# Point mutations in a nanobody modelled against a YkgJ family cysteine cluster protein

Target, a YkgJ family cysteine cluster protein from Eubacteriales: MDASKIGELYKKIPESKCDNQCTRCCTNIIQFTPSEKASMGGYEYNGKCSHLIDGKCSIYENRPFVCRIFGTSEILRCDNCIPERFLSEKETEELVHQYVLIKKKRGSNI

Starting nanobody, numbered sequentially along the chain: QVQLQESGGGLVQPGGSLRLSCAASGSDSSFNLMGWYRQTPGNQRELVATIKTDGYTHYADSLKGRFTISRENAENTVYLQMNSLKPEDTAIYYCKYWEFEGFLLIDFYWGQGTQVTVSS

A model of the two together, with the target as the first chain:
Amino acid sequence: MDASKIGELYKKIPESKCDNQCTRCCTNIIQFTPSEKASMGGYEYNGKCSHLIDGKCSIYENRPFVCRIFGTSEILRCDNCIPERFLSEKETEELVHQYVLIKKKRGSNI
Amino acid sequence: QVQLQESGGGLVQPGGSLRLSCAASGSDSSFNLMGWYRQTPGNQRELVATIKTDGYTHYADSLKGRFTISRENAENTVYLQMNSLKPEDTAIYYCKYWEFEGFLLIDFYWGQGTQVTVSS
């Protein structure tokens, strides 16, 4: 089941804090698996993510892979995010590879 | 399927300059990351600089502002302007392209490399 496999990937991603409520990712349509959509409680996009409320992510602890990786990786730095540790380039690429295989097998986001 | 065409390497005297270019083809992504790495014999490739489609740049700390990365999005081309070159800058310089589907990183590609030699 992809939910448990994706959960294992999330454990490898360091915690991050975004100091000035950067919402750049939240203004773009994001990609996720069906199990991630369920974990988010659904997803709607009307020029911004439906979970962006008062400049903050209302589902921060349940964010999909895309939202966890951005700002946490050395190669996907964000000015406003300070992770406990940056993922190295190799760690990022390995995680992305595993995630893409899971997503491809289970279909695309809706 | 992404193909990278690097150019601009060569032999240069210390204190000289070179401009490397890398054109990417075969990708339709509107957001991507491109970068330059370098490698000397017996060592791992090391990051030089990266640039996102929106112009956000990152440089390795050791470059001290001698190198400038830039891009032309209409041609999907990245450049590395290398000034005040030193013999220790001698290396094979590799272009790297990270392919995205929207904001999801899905793959990456390396160029074949272009030799930069700074002769003392």
């Amino acid at each position: 089941m992809d939910a448990s496999k994706i959960g294992e990937l999330y454990k490898k991603i360091p915690e991050s804090k975004c100091d000035n409520q950067c919402t750049r990712c939240c203004t773009n349509i994001i990609q996720f698996t069906p199990s991630e959509k369920a974990s988010m409680g659904g997803y709607e996009y009307n020029g911004k993510c439906s979970h962006l409320i008062d400049g903050k992510c209302s589902i921060y602890e349940n964010r999909p892979f895309v939202c966890r990786i951005f700002g946490t990786s050395e190669i996907l730095r964000c000015d406003n995010c300070i992770p406990e540790r940056f993922l190295s380039e190799k760690e990022t690429e390995e995680l992305v590879h595993q995630y893409v295989l899971i997503k491809k097998k289970r279909g695309s986001n809706i | 399927q992404v193909q990278l065409q690097e150019s601009g390497g060569g032999l240069v005297q210390p204190g000289g300059s070179l401009r490397l270019s890398c054109a990417a083809s075969g990708s339709d992504s509107s957001f991507n990351l491109m970068g330059w790495y370098r490698q000397t014999p017996g060592n791992q490739r090391e990051l030089v600089a990266t640039i996102k489609t929106d112009g956000y740049t990152h440089y390795a700390d050791s470059l001290k502002g001698r190198f400038t990365i830039s891009r032309e999005n209409a041609e999907n081309t990245v450049y590395l302007q290398m000034n005040s070159l030193k013999p220790e800058d001698t290396a094979i310089y590799y272009c790297k392209y990270w392919e995205f589907e929207g904001f999801l990183l899905i793959d990456f590609y390396w160029g074949q490399g272009t030799q930069v030699t700074v002769s003392s």

All structures, and every gain, loss or neutral effect described here, were computed rather than measured.

## Threonine in place of Phe108

Threonine in place of Phe108, in the binder's CDR3, left predicted binding about the same. The ring had packed against the target's helical Glu93, which threonine only grazed, and binder Ile106 lost contact with target Val100. Both contacts seemed dispensable here, and the starting design remained the current lead.

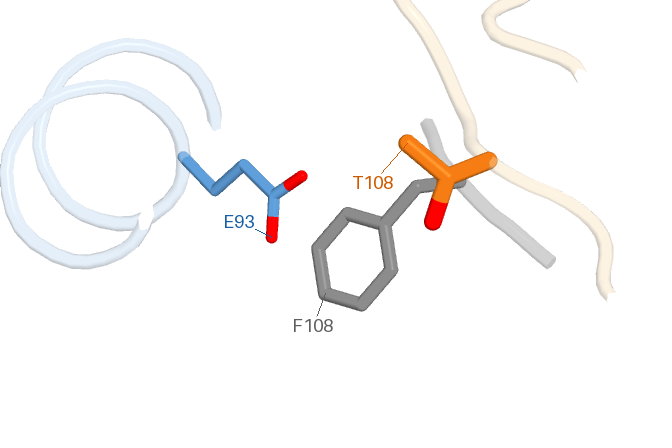
Threonine in place of Phe108 near Glu93, with the old side chain gray, the new one orange and target residues blue. Each close-up shows one of several predicted models, with close polar atoms joined by dashes; a bond that most other predictions lack is treated as absent in the text.

## Alanine in place of Leu105

Alanine in place of Leu105 greatly weakened the predicted interaction. This CDR3 leucine had rested on Val96 in a target helix, and the mutant could not be placed reliably on the target. A methyl group was probably too short to maintain that hydrophobic contact.

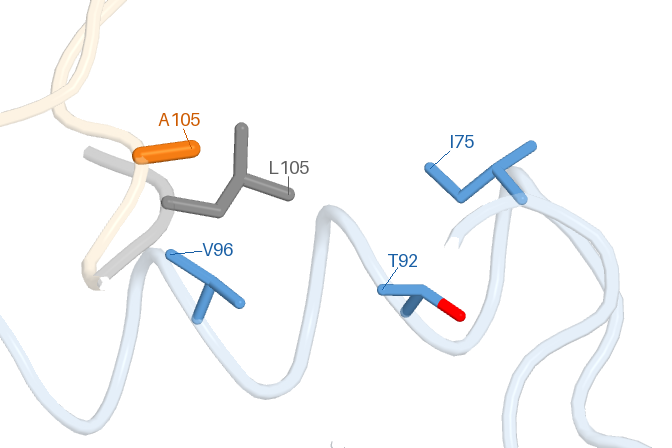
Alanine in place of Leu105, with target Ile75, Thr92 and Val96.

## Asparagine in place of Tyr56

Asparagine in place of Tyr56 was probably neutral for binding in the model. The CDR2 tyrosine had lain against target loop residues Arg77 and Asp79, whereas asparagine only brushed Asp79. The ring's packing apparently contributed little.

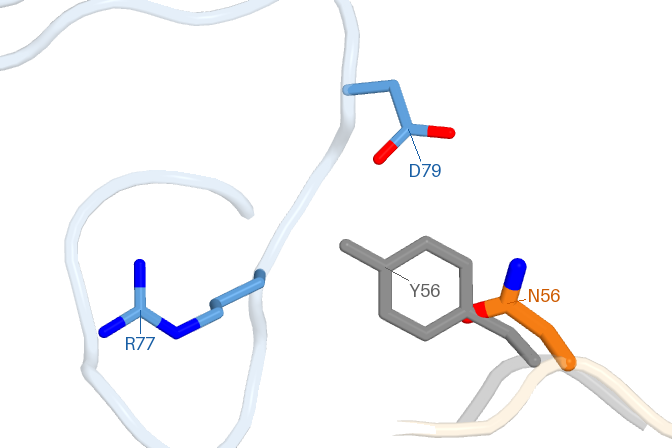
Asparagine in place of Tyr56, with target Arg77 and Asp79.

## Leucine in place of Tyr56

Leucine in place of Tyr56 was also classed as neutral for predicted binding. It too gave up the packing on target Arg77 and kept only marginal contact with Asp79. Polar and hydrophobic replacements fared alike, suggesting a tolerant position, and the current lead kept tyrosine.

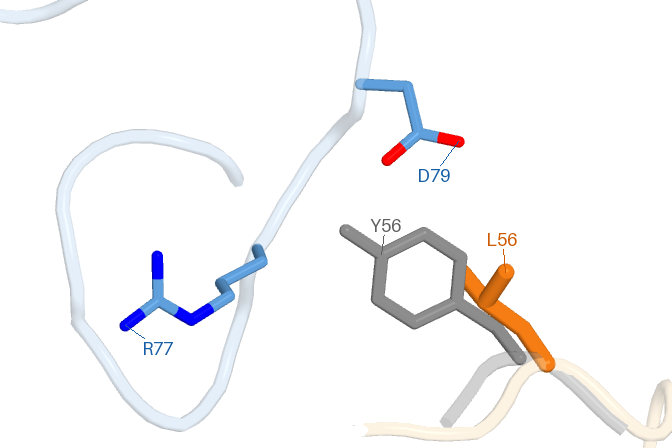
Leucine in place of Tyr56, with target Arg77 and Asp79.

## Tyrosine in place of Asp54

With tyrosine in place of Asp54, predicted binding was essentially unaffected. The CDR2 aspartate had formed a salt bridge with target Arg24, while tyrosine found no lasting contact. The charge pair may have been worth little, as is common when water competes for both partners.

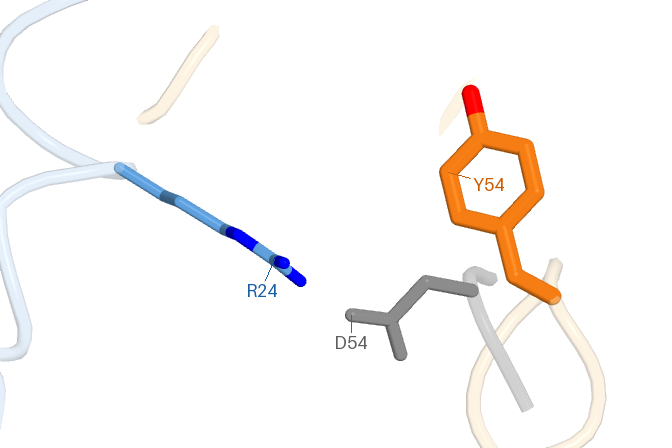
Tyrosine in place of Asp54, with target Arg24.

## Asparagine in place of Trp98

Asparagine in place of Trp98 sharply weakened the modelled interaction. The CDR3 tryptophan had packed on target Ile75 and hydrogen-bonded to Glu93, and without it no dependable binding arrangement emerged. Asparagine can donate hydrogen bonds, but probably lacked the nonpolar surface to cover Ile75.

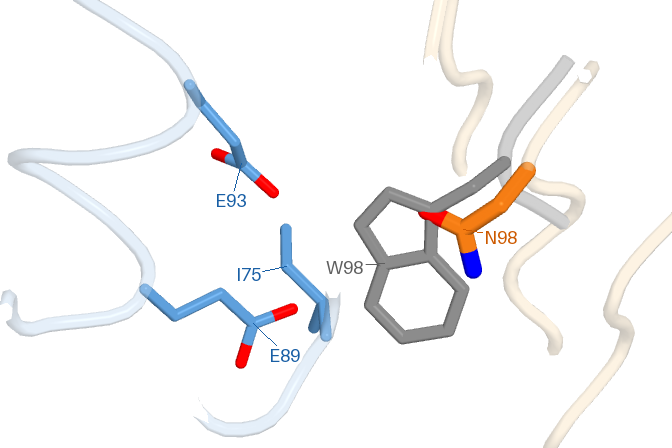
Asparagine in place of Trp98, with target Ile75, Glu89 and Glu93.

## Asparagine in place of Gly102

Asparagine in place of Gly102 made little apparent difference to predicted binding. The CDR3 glycine had scarcely reached target Gln31, whereas asparagine packed on Ile29, Ile30 and Gln31 and formed a hydrogen bond between its backbone and that of Gln31.

Elsewhere, binder Tyr56, His58 and Phe100 gained contacts with target Cys78, Arg77 and Phe70, respectively, while binder Ile106 left target Val100. The added contacts brought no evident advantage, and the mutation was not retained.

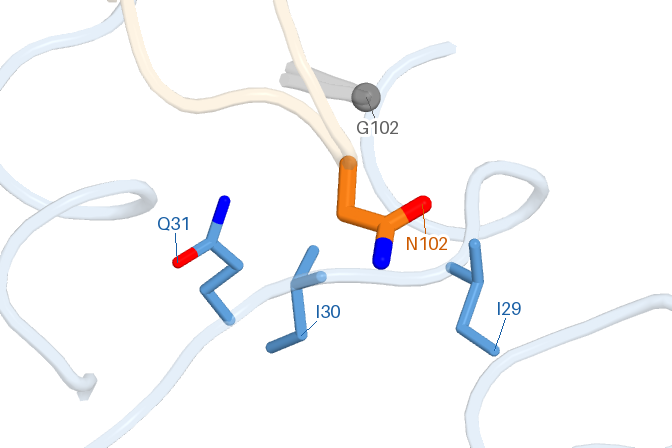
Asparagine in place of Gly102, with target Ile29, Ile30 and Gln31.

## Phenylalanine in place of Trp98

Phenylalanine in place of Trp98 was predicted to stabilize binding, and this mutant became the current lead. It kept the packing on target Ile75 but gave up the hydrogen bond to Glu93, suggesting that the nonpolar ring was what mattered.

The smaller ring may also have let the binder settle more closely. Binder His58 gained a hydrogen bond to target Arg77, while binder Leu105 and Phe108 reached target Leu76 and Val96, respectively.

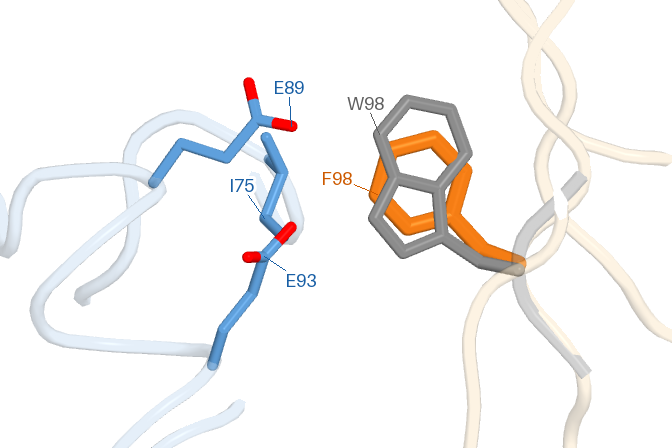
Phenylalanine in place of Trp98, with target Ile75, Glu89 and Glu93.

## Proline in place of Leu105

Proline in place of Leu105 resulted in much poorer predicted binding. Proline kept the contacts with target Leu76 and Val96 and added Ile75, and binder Phe98 reached target Glu89. However, binder Phe103 and Leu104 lost their backbone hydrogen bonds to target Gln31, and binder Phe31 left target Phe70. Proline restricts the backbone and lacks an amide hydrogen, so it probably distorted this stretch of CDR3.

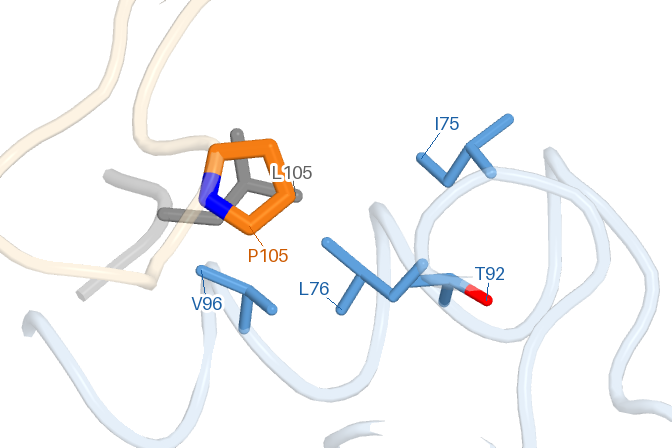
Proline in place of Leu105, with target Ile75, Leu76, Thr92 and Val96.

## Isoleucine in place of Glu101

Isoleucine in place of Glu101 severely weakened the computed interaction. In the current lead, this CDR3 glutamate formed a salt bridge with target Lys103, and the mutant yielded no trustworthy complex. Loss of the charge was a plausible cause, although a branched side chain might also have disturbed the loop.

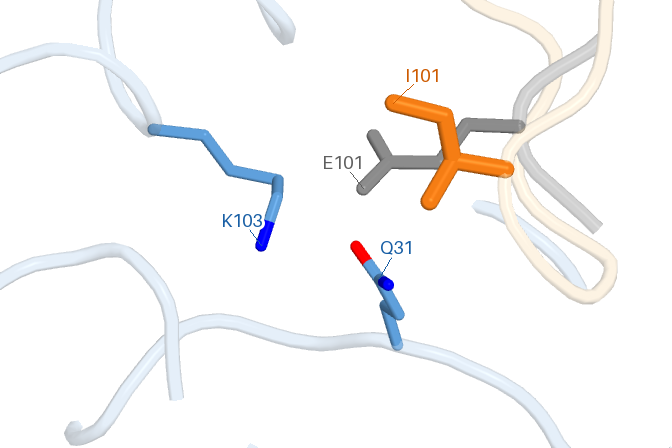
Isoleucine in place of Glu101, with target Gln31 and Lys103.

## Asparagine in place of Phe108

Asparagine in place of Phe108 caused a large predicted impairment. The ring now packed on target Glu93 and Val96, while asparagine only skimmed Glu93. Binder Phe31, His58 and Leu105 lost contacts with target Phe70, Arg77 and Leu76, respectively, although binder Phe98 and Phe103 gained target Glu89 and Cys25.

Threonine had made similarly little contact without a penalty, but in the starting design. Either the ring mattered more once it reached Val96, or asparagine suited the site less well; the contacts did not settle which.

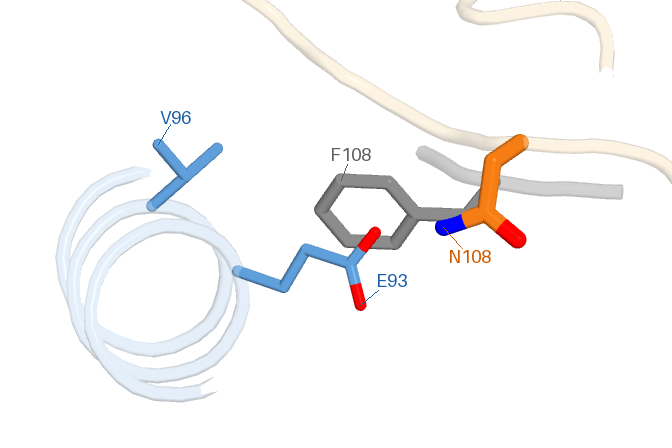
Asparagine in place of Phe108, with target Glu93 and Val96.

## Glutamate in place of Asp54

Glutamate in place of Asp54 was rated neutral for predicted binding. In the current lead, the aspartate made only glancing contact with target Arg24, and the longer acid formed no steady contact. Binder Phe31 also left target Phe70. Like tyrosine, glutamate suggested that little depended on position 54.

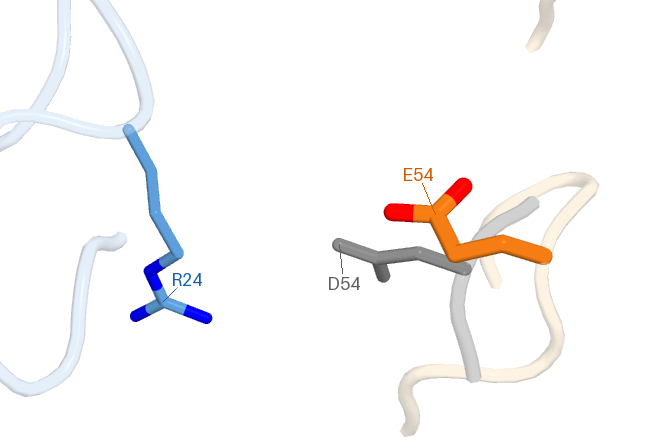
Glutamate in place of Asp54, with target Arg24.

## Phenylalanine in place of Lys52

Phenylalanine in place of Lys52 improved predicted binding, and the mutant, which also carried Phe98, became the current lead. The CDR2 lysine had packed on target Leu76 and hydrogen-bonded to the backbone of Arg77. Phenylalanine lost that bond but packed on Arg24, Phe70 and Leu76, while binder Phe103 gained target Arg24, Cys25 and Ile30.

A ring probably suited this largely hydrophobic patch better, and it also removed a positive charge from the neighborhood of two target arginines.

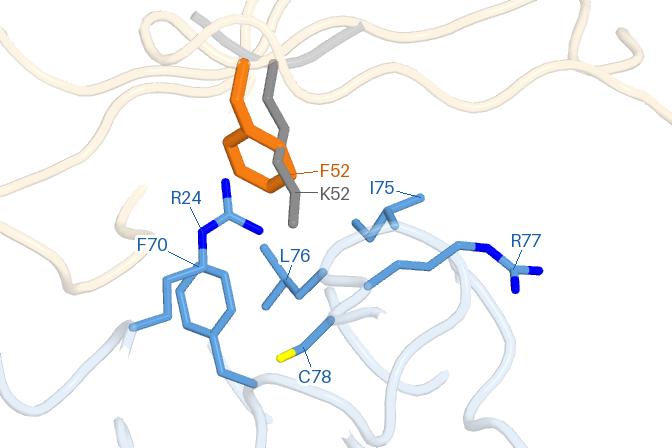
Phenylalanine in place of Lys52, with target Arg24, Phe70, Ile75, Leu76, Arg77 and Cys78.

## Alanine in place of Phe100

Alanine in place of Phe100 greatly weakened the predicted interaction. The CDR3 ring had covered target Phe70 and Leu76, whereas alanine held no stable contact. Binder Phe31, Phe103 and Leu105 also lost target Phe70, Arg24 and Val96, respectively. The ring thus appeared both to fill the hydrophobic patch and to support the surrounding interface.

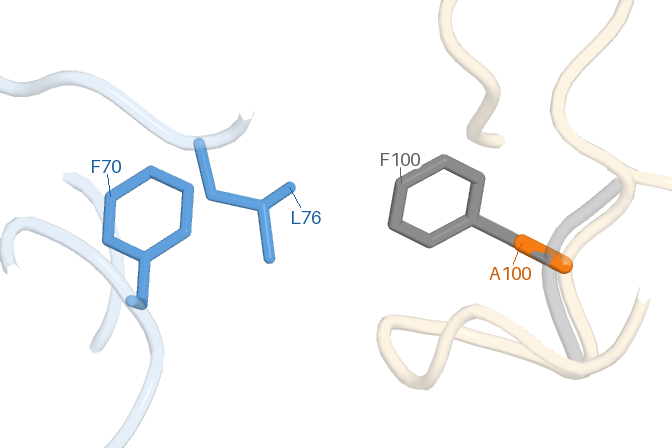
Alanine in place of Phe100, with target Phe70 and Leu76.

## Tryptophan in place of Gly102

Tryptophan in place of Gly102 impaired binding in the model. It packed on target Ile29 and Gln31, where glycine had made almost no contact, but binder Phe103 and Leu104 lost their backbone hydrogen bonds to Gln31. Since asparagine had been tolerated in the starting design, the likely problem was bulk displacing the loop rather than a strict need for glycine.

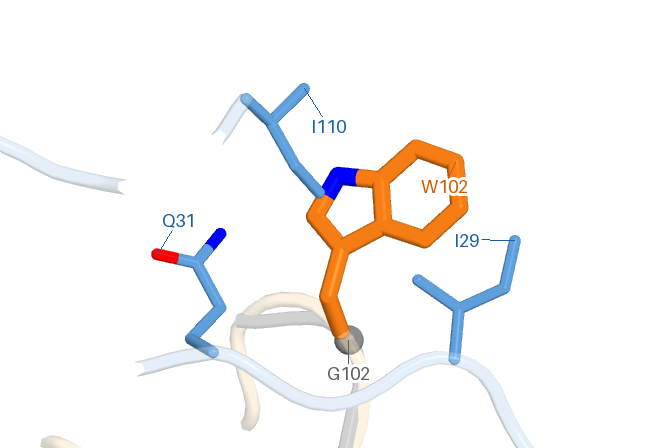
Tryptophan in place of Gly102, with target Ile29, Gln31 and Ile110.

## Aspartate in place of Phe98

Aspartate in place of Phe98 was strongly destabilizing for predicted binding. The ring had packed on target Ile75, and the mutant adopted no convincing bound position. As with asparagine, the loss of hydrophobic cover was the likely cause, perhaps compounded by repulsion from target Glu89 and Glu93.

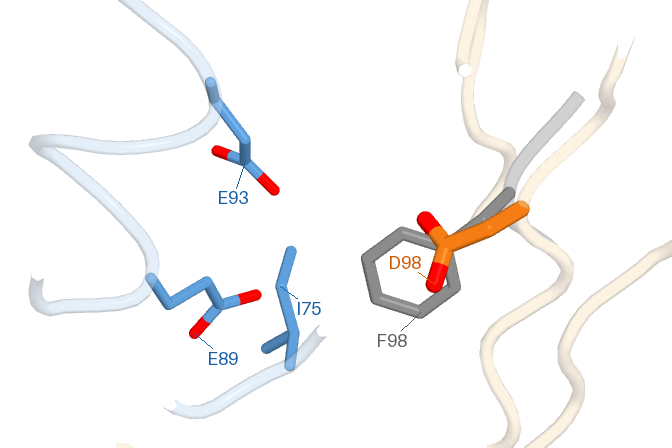
Aspartate in place of Phe98, with target Ile75, Glu89 and Glu93.

## Aspartate in place of His58

Aspartate in place of His58 left predicted binding about the same. The CDR2 histidine had packed on and hydrogen-bonded to target Arg77, and aspartate formed a salt bridge with it instead. Binder Phe31 and Leu33 lost target Phe70 and Ile75, respectively, which may have offset any gain. The current lead kept histidine.

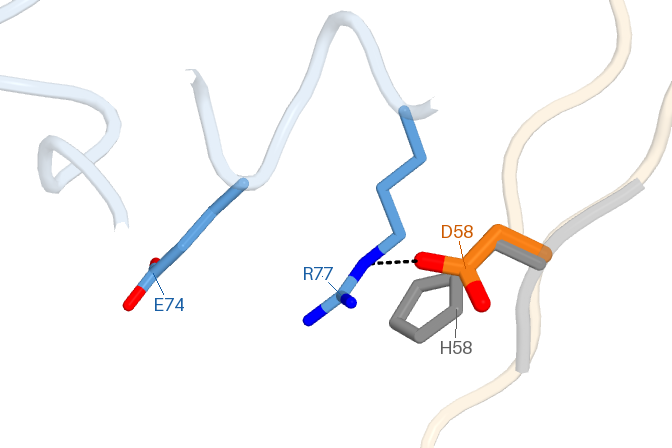
Aspartate in place of His58, with target Glu74 and Arg77.

## Final design

The best design carried phenylalanine in place of both Lys52 and Trp98. Its predicted binding was far better than that of the starting nanobody, and its interface was modelled with confidence.

Final sequence: QVQLQESGGGLVQPGGSLRLSCAASGSDSSFNLMGWYRQTPGNQRELVATIFTDGYTHYADSLKGRFTISRENAENTVYLQMNSLKPEDTAIYYCKYFEFEGFLLIDFYWGQGTQVTVSS

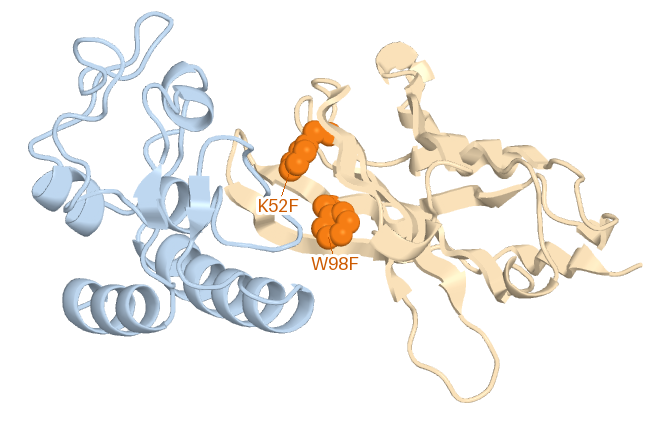
The final complex, with the target pale blue, the binder pale orange and the side chains that differ from the start as orange spheres.

## What the predictions favored

The predictions favored hydrophobic cover of target Phe70, Ile75, Leu76 and Val96, supplied by phenylalanine at binder positions 52, 98 and 100 and leucine at 105. Glutamate was preferred at 101, opposite target Lys103, and phenylalanine was the safer choice at 108. Binder positions 54, 56 and 58 tolerated the replacements tried, without gain.

The backbone hydrogen bonds from binder Phe103 and Leu104 to target Gln31 appeared worth preserving. The side chains of these two residues also packed broadly, and binder Lys96 paired with target Glu89 and Glu93, but none of these positions was mutated.

The predictions disfavored small polar or acidic residues at binder position 98, alanine at 100 or 105, isoleucine at 101 and asparagine at 108. Proline at 105 and tryptophan at 102 were also best avoided, as both added local packing but lost the backbone hydrogen bonds to target Gln31.